# Reading a minibinder's interface with a selenoprotein W-related protein

The target, a selenoprotein W-related protein from the Terrabacteria group: MPRAVSLTDELLKFFGTKIGSFTLIPSKGGVYEITFNGELIYSKKALGRFPEDDEVLEILRQKIFG

The starting minibinder, 90 residues long: MYEITIRGVLSNGSKNEERMKVKIDLKNRRVIVEVKSKDRREEKIIPLDDEKIKEIDFEGIKIIIKKTKNGYEIYISDGEDYFVIFVPFQ

Backbone model:
């Protein structure tokens, strides 16, 4: 969970009260998937890599503010 | 308000089990831990209130919530692995 924990820290600091909840699902086997209101916005399986710095934050910024 | 789910990777590759879900429900100020156990699901709801420390054992999961100056530190362990989440005051 280190990557997921780092991401939740960033999301809470940046988006604050706009986030109503977040759910962490510990998972093994190399899974890293992120949904936003049920929509898959990042999948390591689909891209073959972990996110770049701020990549997920930027996706969410556009979804929330864009 | 928005809902985010993160299905994460552990450092060691083992079976993908997804037995546990931890929901940080900021809107209702609570932590919800769900554990699947064979043919049933068990759920524990823990309020984020003024209590300085809460220690809970639930379905083999140890949960410690500490209220700090700047927010809540939430420790969750299944006995083999653990993670810590920090929830700033809203």
């Amino acid at each position: 969970m280190p990557r997921a924990v780092s991401l939740t820290d960033e999301l809470l600091k940046f988006f604050g009260t706009k986030i109503g909840s977040f759910t962490l699902i510990p998972s093994k086997g190399g899974v890293y998937e992120i949904t936003f209101n049920g929509e898959l916005i990042y999948s390591k399986k689909a891209l073959g890599r972990f996110p770049e710095d701020d990549e997920v934050l930027e996706i969410l910024r556009q979804k929330i503010f864009g | 308000m928005y809902e985010i789910t993160i299905r994460g990777v552990l450092s060691n590759g083992s079976k993908n089990e997804e037995r546990m879900k931890v929901k940080i429900d900021l809107k209702n100020r609570r932590v919800i831990v769900e554990v699947k156990s064979k043919d049933r699901r068990e759920e524990k709801i823990i309020p984020l209130d003024d209590e300085k420390i809460k220690e809970i054992d639930f379905e083999g999961i140890k949960i410690i919530i500490k209220k700090t100056k700047n927010g809540y530190e939430i420790y969750i362990s299944d006995g083999e692995d653990y993670f810590v989440i920090f929830v700033p005051f809203q």

The site centers on the target's Ser21–Pro26 and Glu33–Phe36 strands. Binder strand 1 makes backbone hydrogen bonds with both, while binder strand 2 pairs with the former. Binder strands 1 and 8 also meet helical target residues, including Ala4, Val5 and Leu12.

Every structure and binding change here is a computational prediction, not an experimental observation. Each design is compared with the incumbent, the best design so far.

## Ile6Glu

Q: Binder Ile6, in strand 1, packs against target Ala4, Leu7, Leu24 and Ile34, and its backbone bonds to Thr23 and Ile25. What does glutamate do here?

A: The modelled interaction gets much weaker. No reliable pose emerges, so the new contacts are unknown. The likely cost is burying a charge among nonpolar side chains.

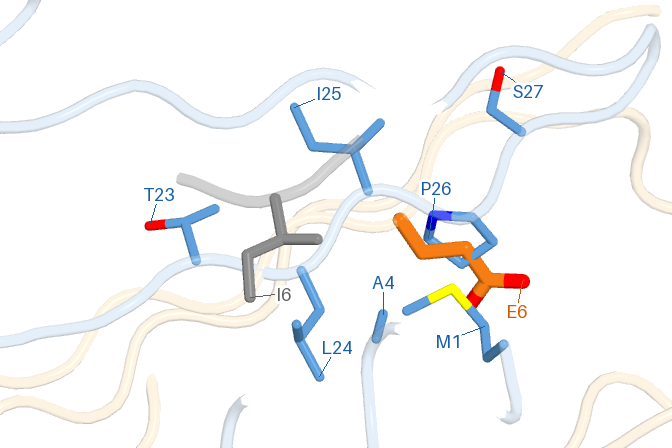
Ile6Glu overlaid on the incumbent's pose, with the old side chain gray, the new one orange, and target residues including Ala4, Leu24 and Ile25 blue. The close-ups each come from a single predicted structure, whose polar contacts are dashed; a bond that most other predictions lack is treated as absent in the text.

## Phe86Arg

Q: Binder Phe86, in strand 8, only grazes target Leu12. What follows when it becomes arginine?

A: The modelled interaction stays about the same, and the incumbent remains. Arginine brushes target Asp9 and Leu12, and binder Arg7 gains packing against target Glu33. Position 86 seems too peripheral for the exchange to matter.

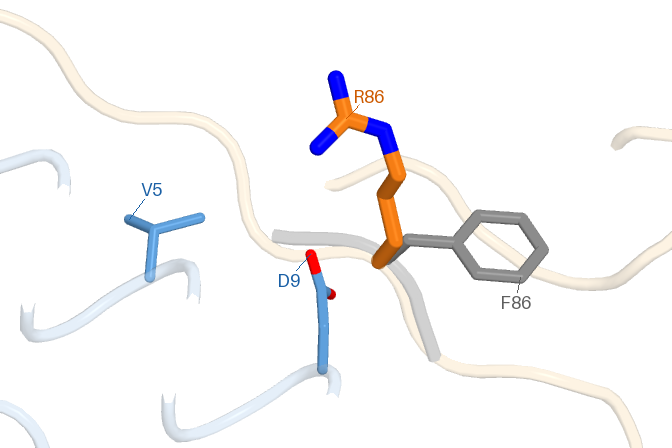
Phe86Arg with target Val5 and Asp9.

## Arg7Ile

Q: In strand 1, binder Arg7 rests against target Ile25 and Val31, and has both a salt bridge and backbone pairing with Glu33. How does isoleucine compare?

A: There is little change in the modelled interaction. The packing and backbone pairing survive, but the salt bridge goes, as do binder Glu18's contacts with target Ser27. The charge pair may add little because forming it means giving up favorable contact with water.

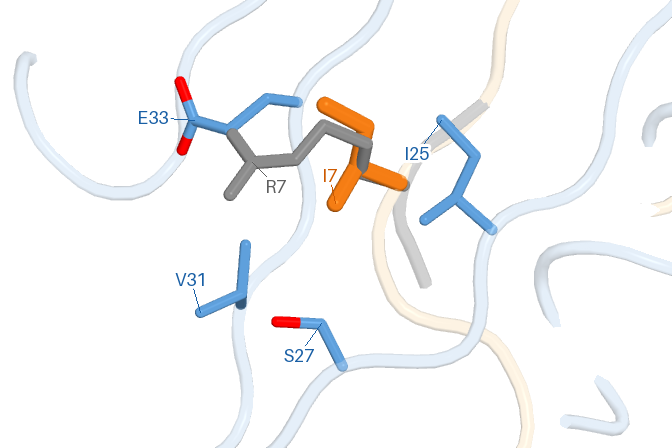
Arg7Ile with target Ile25, Val31 and Glu33.

## Glu18Pro

Q: Binder Glu18, in a loop, lies against target Ile25 and Ser27 and hydrogen-bonds to the latter. What happens with proline?

A: The modelled interaction holds roughly steady. Proline only skims target Pro26 and Ser27, while binder Lys21 picks up target Thr23. Either the glutamate's contacts are worth little or the new packing offsets their loss.

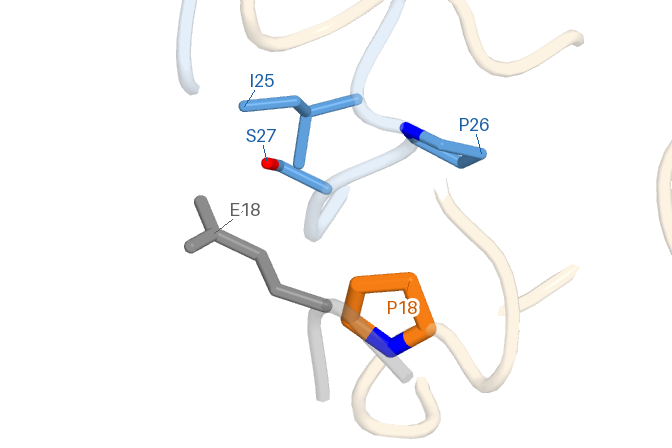
Glu18Pro beside target Ile25, Pro26 and Ser27.

## Ile6Arg

Q: Return to binder Ile6, among target Ala4, Leu7, Leu24 and Ile34. How does a long, positively charged arginine fare?

A: This design has a far weaker modelled interaction, and it cannot be placed with confidence. Since both charges fare badly, the patch probably needs a nonpolar partner.

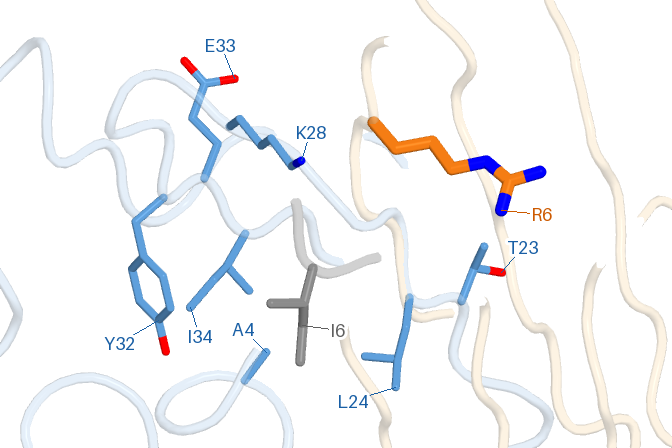
Ile6Arg overlaid on the incumbent's pose, near target Ala4, Leu24 and Ile34.

## Ile4Met

Q: Binder Ile4, in strand 1, contacts target Ile19 and Phe22, with backbone bonds to Ser21 and Thr23. What does unbranched methionine change?

A: In modelled strength, very little. Methionine keeps the backbone bonds and target Phe22, and trades Ile19 for Leu11, Phe36 and Leu60. Binder Arg7 loses its salt bridge to target Glu33. This region apparently accepts either hydrophobic shape, and reaching more neighbors need not bring a net gain.

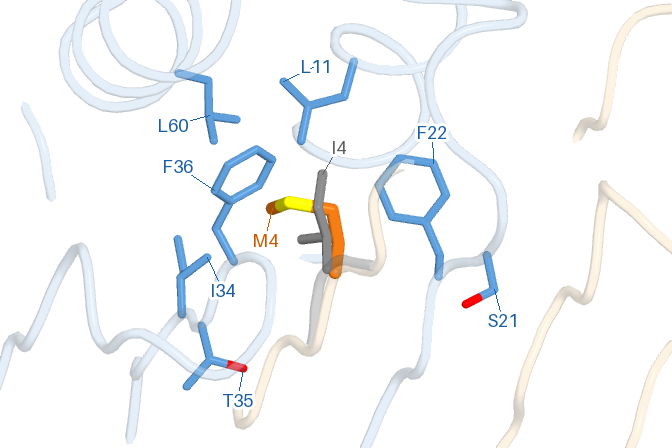
Ile4Met among target Leu11, Phe22, Phe36 and Leu60.

## Ile4Glu

Q: The incumbent still has Ile4 against target Ile19 and Phe22. What if it becomes glutamate, which is close to methionine in size?

A: The modelled interaction weakens sharply, leaving no trustworthy pose to inspect. Given that methionine is tolerated, charge in a hydrophobic setting is a likelier cause than length or lost branching.

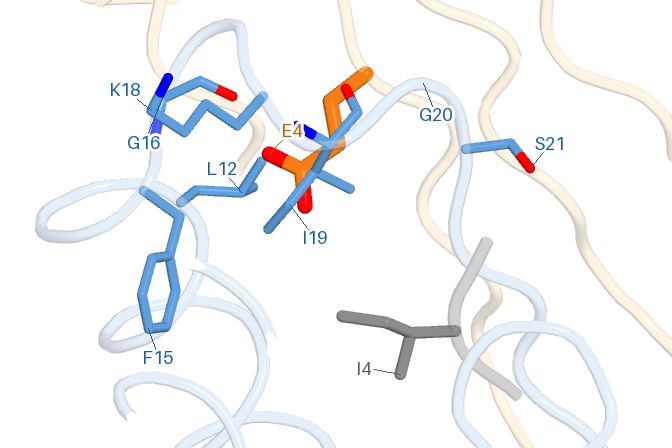
Ile4Glu overlaid on the incumbent's pose, near target Leu12, Phe15 and Ile19.

## Leu10Val

Q: Binder Leu10, in the loop after strand 1, shares a backbone hydrogen bond with target Ser27. What comes of the shorter valine?

A: The modelled interaction is essentially unchanged. Packing against target Pro26 replaces that bond, and binder Arg7 adds packing with target Glu33. These small changes may simply balance.

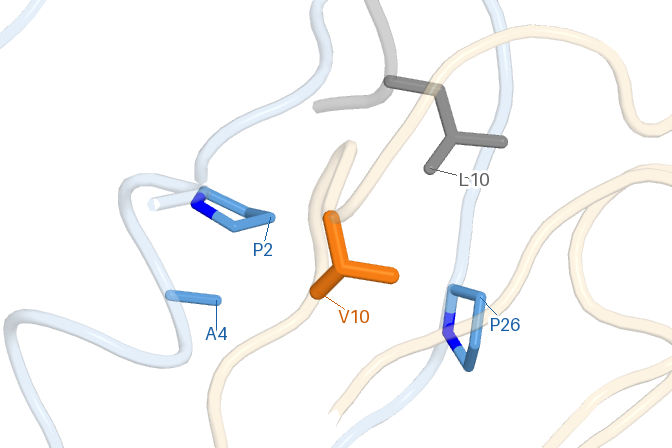
Leu10Val near target Pro2, Ala4 and Pro26, with the old binder overlaid on the new pose.

## Val84Arg

Q: Binder Val84, in strand 8, makes only glancing contact with target Val5. Does arginine make a difference?

A: No appreciable one appears in the modelled interaction. Arginine meets target Val5 just as lightly, and binder Lys21 gains contact with target Thr23. The charge presumably stays outside the packed interface.

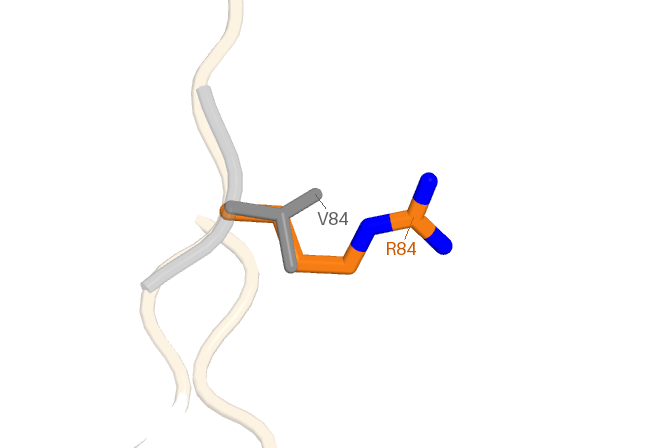
Val84Arg, with no target residue near enough to draw.

## Val9Pro

Q: Binder Val9 begins the loop after strand 1 and brushes target Pro2 and Ser27. What does proline do in its place?

A: The modelled interaction gets stronger, and this design becomes the incumbent, carrying Pro9 forward. Proline has only faint contacts with target Ser27, Gly29 and Val31, which do not explain the gain. Its ring restricts the backbone and may hold the loop in a suitable shape.

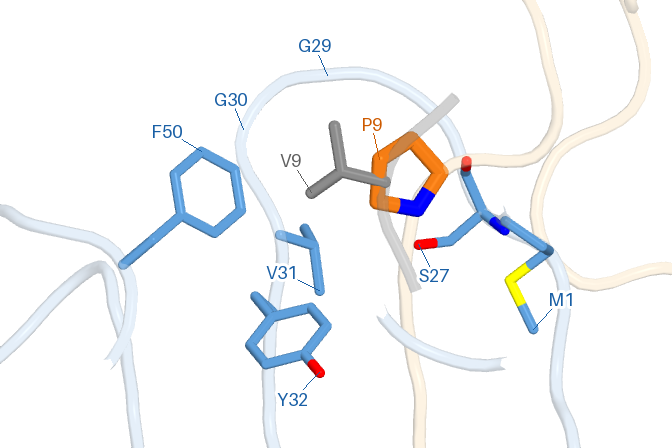
Val9Pro with target Ser27, Gly29, Val31 and Tyr32.

## Glu18Asp

Q: In this incumbent, binder Glu18 lies against target Ile25 and Ser27, with a backbone bond to Pro26. What if aspartate shortens it by one carbon?

A: The modelled interaction is about as strong as before, so Glu18 stays. Aspartate contacts target Ile25 and hydrogen-bonds to Ser27, while binder Thr5 gains a hydrogen bond to target Thr35. With proline also tolerated, position 18 looks permissive.

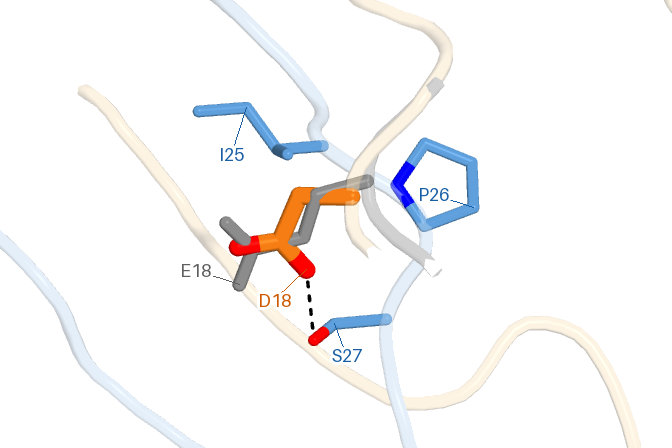
Glu18Asp beside target Ile25, Pro26 and Ser27.

## Glu17Trp

Q: Next door in the loop, binder Glu17 has only slight contact with target Lys28. How does tryptophan fare?

A: A much weaker modelled interaction results, with no dependable pose. So slight a contact does not account for this. The bulky ring may disturb the loop, or a longer-range attraction to target Lys28 may be lost.

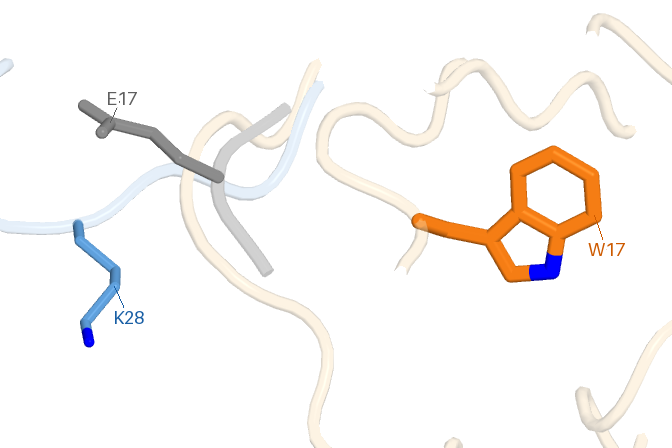
Glu17Trp overlaid on the incumbent's pose, with target Lys28.

## Leu10Phe

Q: With Pro9 in place, binder Leu10 sits against target Pro26. What does an aromatic ring do at this position?

A: It makes the modelled interaction stronger, and the new incumbent carries both Pro9 and Phe10. Phenylalanine contacts target Ala4, Val5, Leu24, Ile25 and Pro26. It probably fills a nonpolar space between helix and strand that leucine and valine cannot span.

Other shifts may contribute. Binder Ile4 reaches target Leu60, binder Thr5 hydrogen-bonds to target Thr35, and binder Pro9 gains a backbone bond to target Ala4, although binder Ile6 leaves target Leu24.

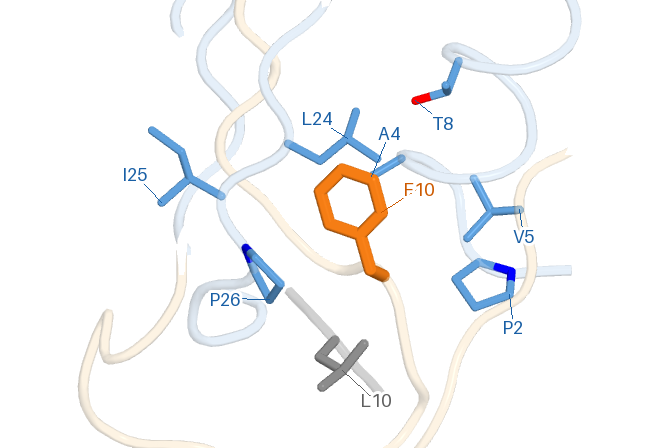
Leu10Phe among target Ala4, Val5, Leu24, Ile25 and Pro26, with the old binder overlaid on the new pose.

## Met20Tyr

Q: Binder Met20, in strand 2, lightly touches target Leu24, Ile25 and Pro26. What comes of tyrosine here?

A: The modelled interaction hardly moves, and the substitution is not kept. Tyrosine settles against target Pro26, and binder Lys21 meets target Thr23. Perhaps another ring adds little where binder Phe10 already covers the proline.

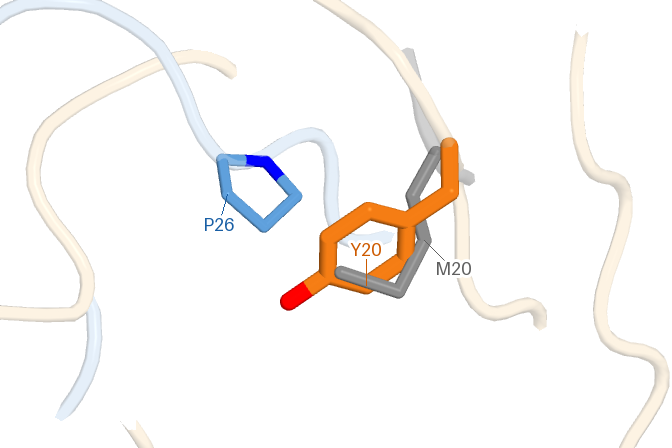
Met20Tyr with target Pro26.

## Gly8Ala

Q: Binder Gly8 ends strand 1, bonding through its backbone to target Ile25 and Ser27. What does adding a methyl group do?

A: It leaves the modelled interaction about level, so Gly8 stays. Alanine keeps those bonds and contacts target Met1 and Tyr32. Binder Pro9 gains packing with target Lys28 and Gly29, and binder Phe83 with target Leu24. However, binder Ile4, Ile6 and Pro9 lose their links to target Leu60, Thr8 and Ala4, respectively. The gains and losses plausibly cancel.

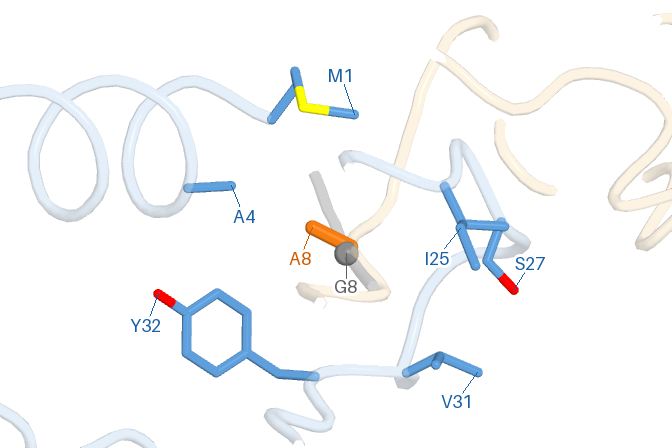
Gly8Ala with target Met1, Ile25, Ser27 and Tyr32.

## Ile24Asn

Q: Binder Ile24, in strand 2, both packs against target Phe22 and pairs with its backbone. How does the similarly sized, polar asparagine compare?

A: The modelled interaction becomes far weaker. Asparagine loses hold of target Phe22 and merely skims Gly20 and Ser21. Binder Pro9 loses its bond to target Ala4, and binder Ile85 its packing with target Val5 and Thr8. Asparagine is less hydrophobic and less suited to strands than isoleucine, so loosened pairing may spread across the interface.

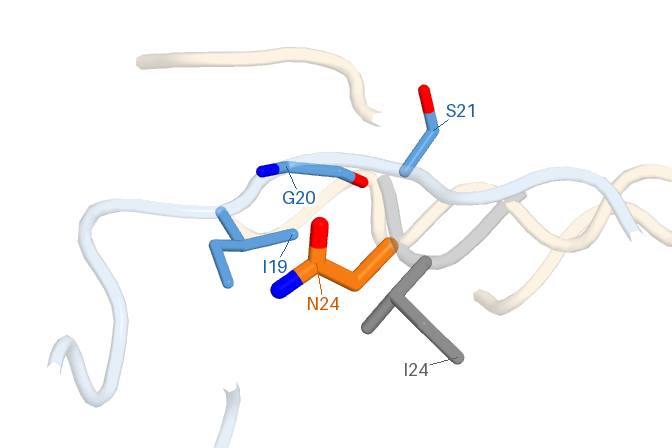
Ile24Asn near target Ile19, Gly20 and Ser21, with the old binder overlaid on the new pose.

## Val9Pro + Leu10Phe

The best design overall carries Val9Pro + Leu10Phe. Its modelled interaction is much stronger than the starting design's, and its interface is predicted with confidence.

Its sequence: MYEITIRGPFSNGSKNEERMKVKIDLKNRRVIVEVKSKDRREEKIIPLDDEKIKEIDFEGIKIIIKKTKNGYEIYISDGEDYFVIFVPFQ

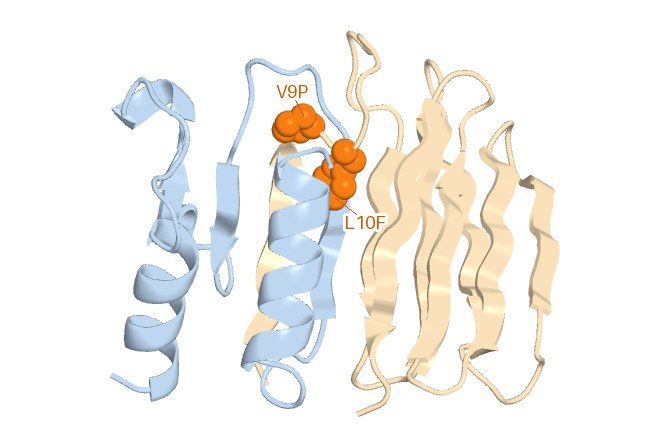
The whole final complex, target pale blue and binder pale orange, with the Val9Pro + Leu10Phe side chains as orange spheres.

## What does this target want from a binder?

The predictions favor backbone pairing along the target's strands, supported by hydrophobic side chains. Binder position 4 takes isoleucine or methionine against target Phe22, binder Ile24 meets that same ring, and binder Ile6 lies against target Ala4, Leu7 and Thr8. In the loop after strand 1, they favor proline at 9, possibly for its stiffness, and phenylalanine at 10, bridging the target's helix and strand.

The substitutions tried at binder positions 7, 8, 18, 20, 84 and 86 make little predicted difference, even when a salt bridge disappears. What the predictions advise against is either charge at binder position 6, glutamate at 4, polar asparagine at 24 and, for reasons the contacts leave open, tryptophan at 17.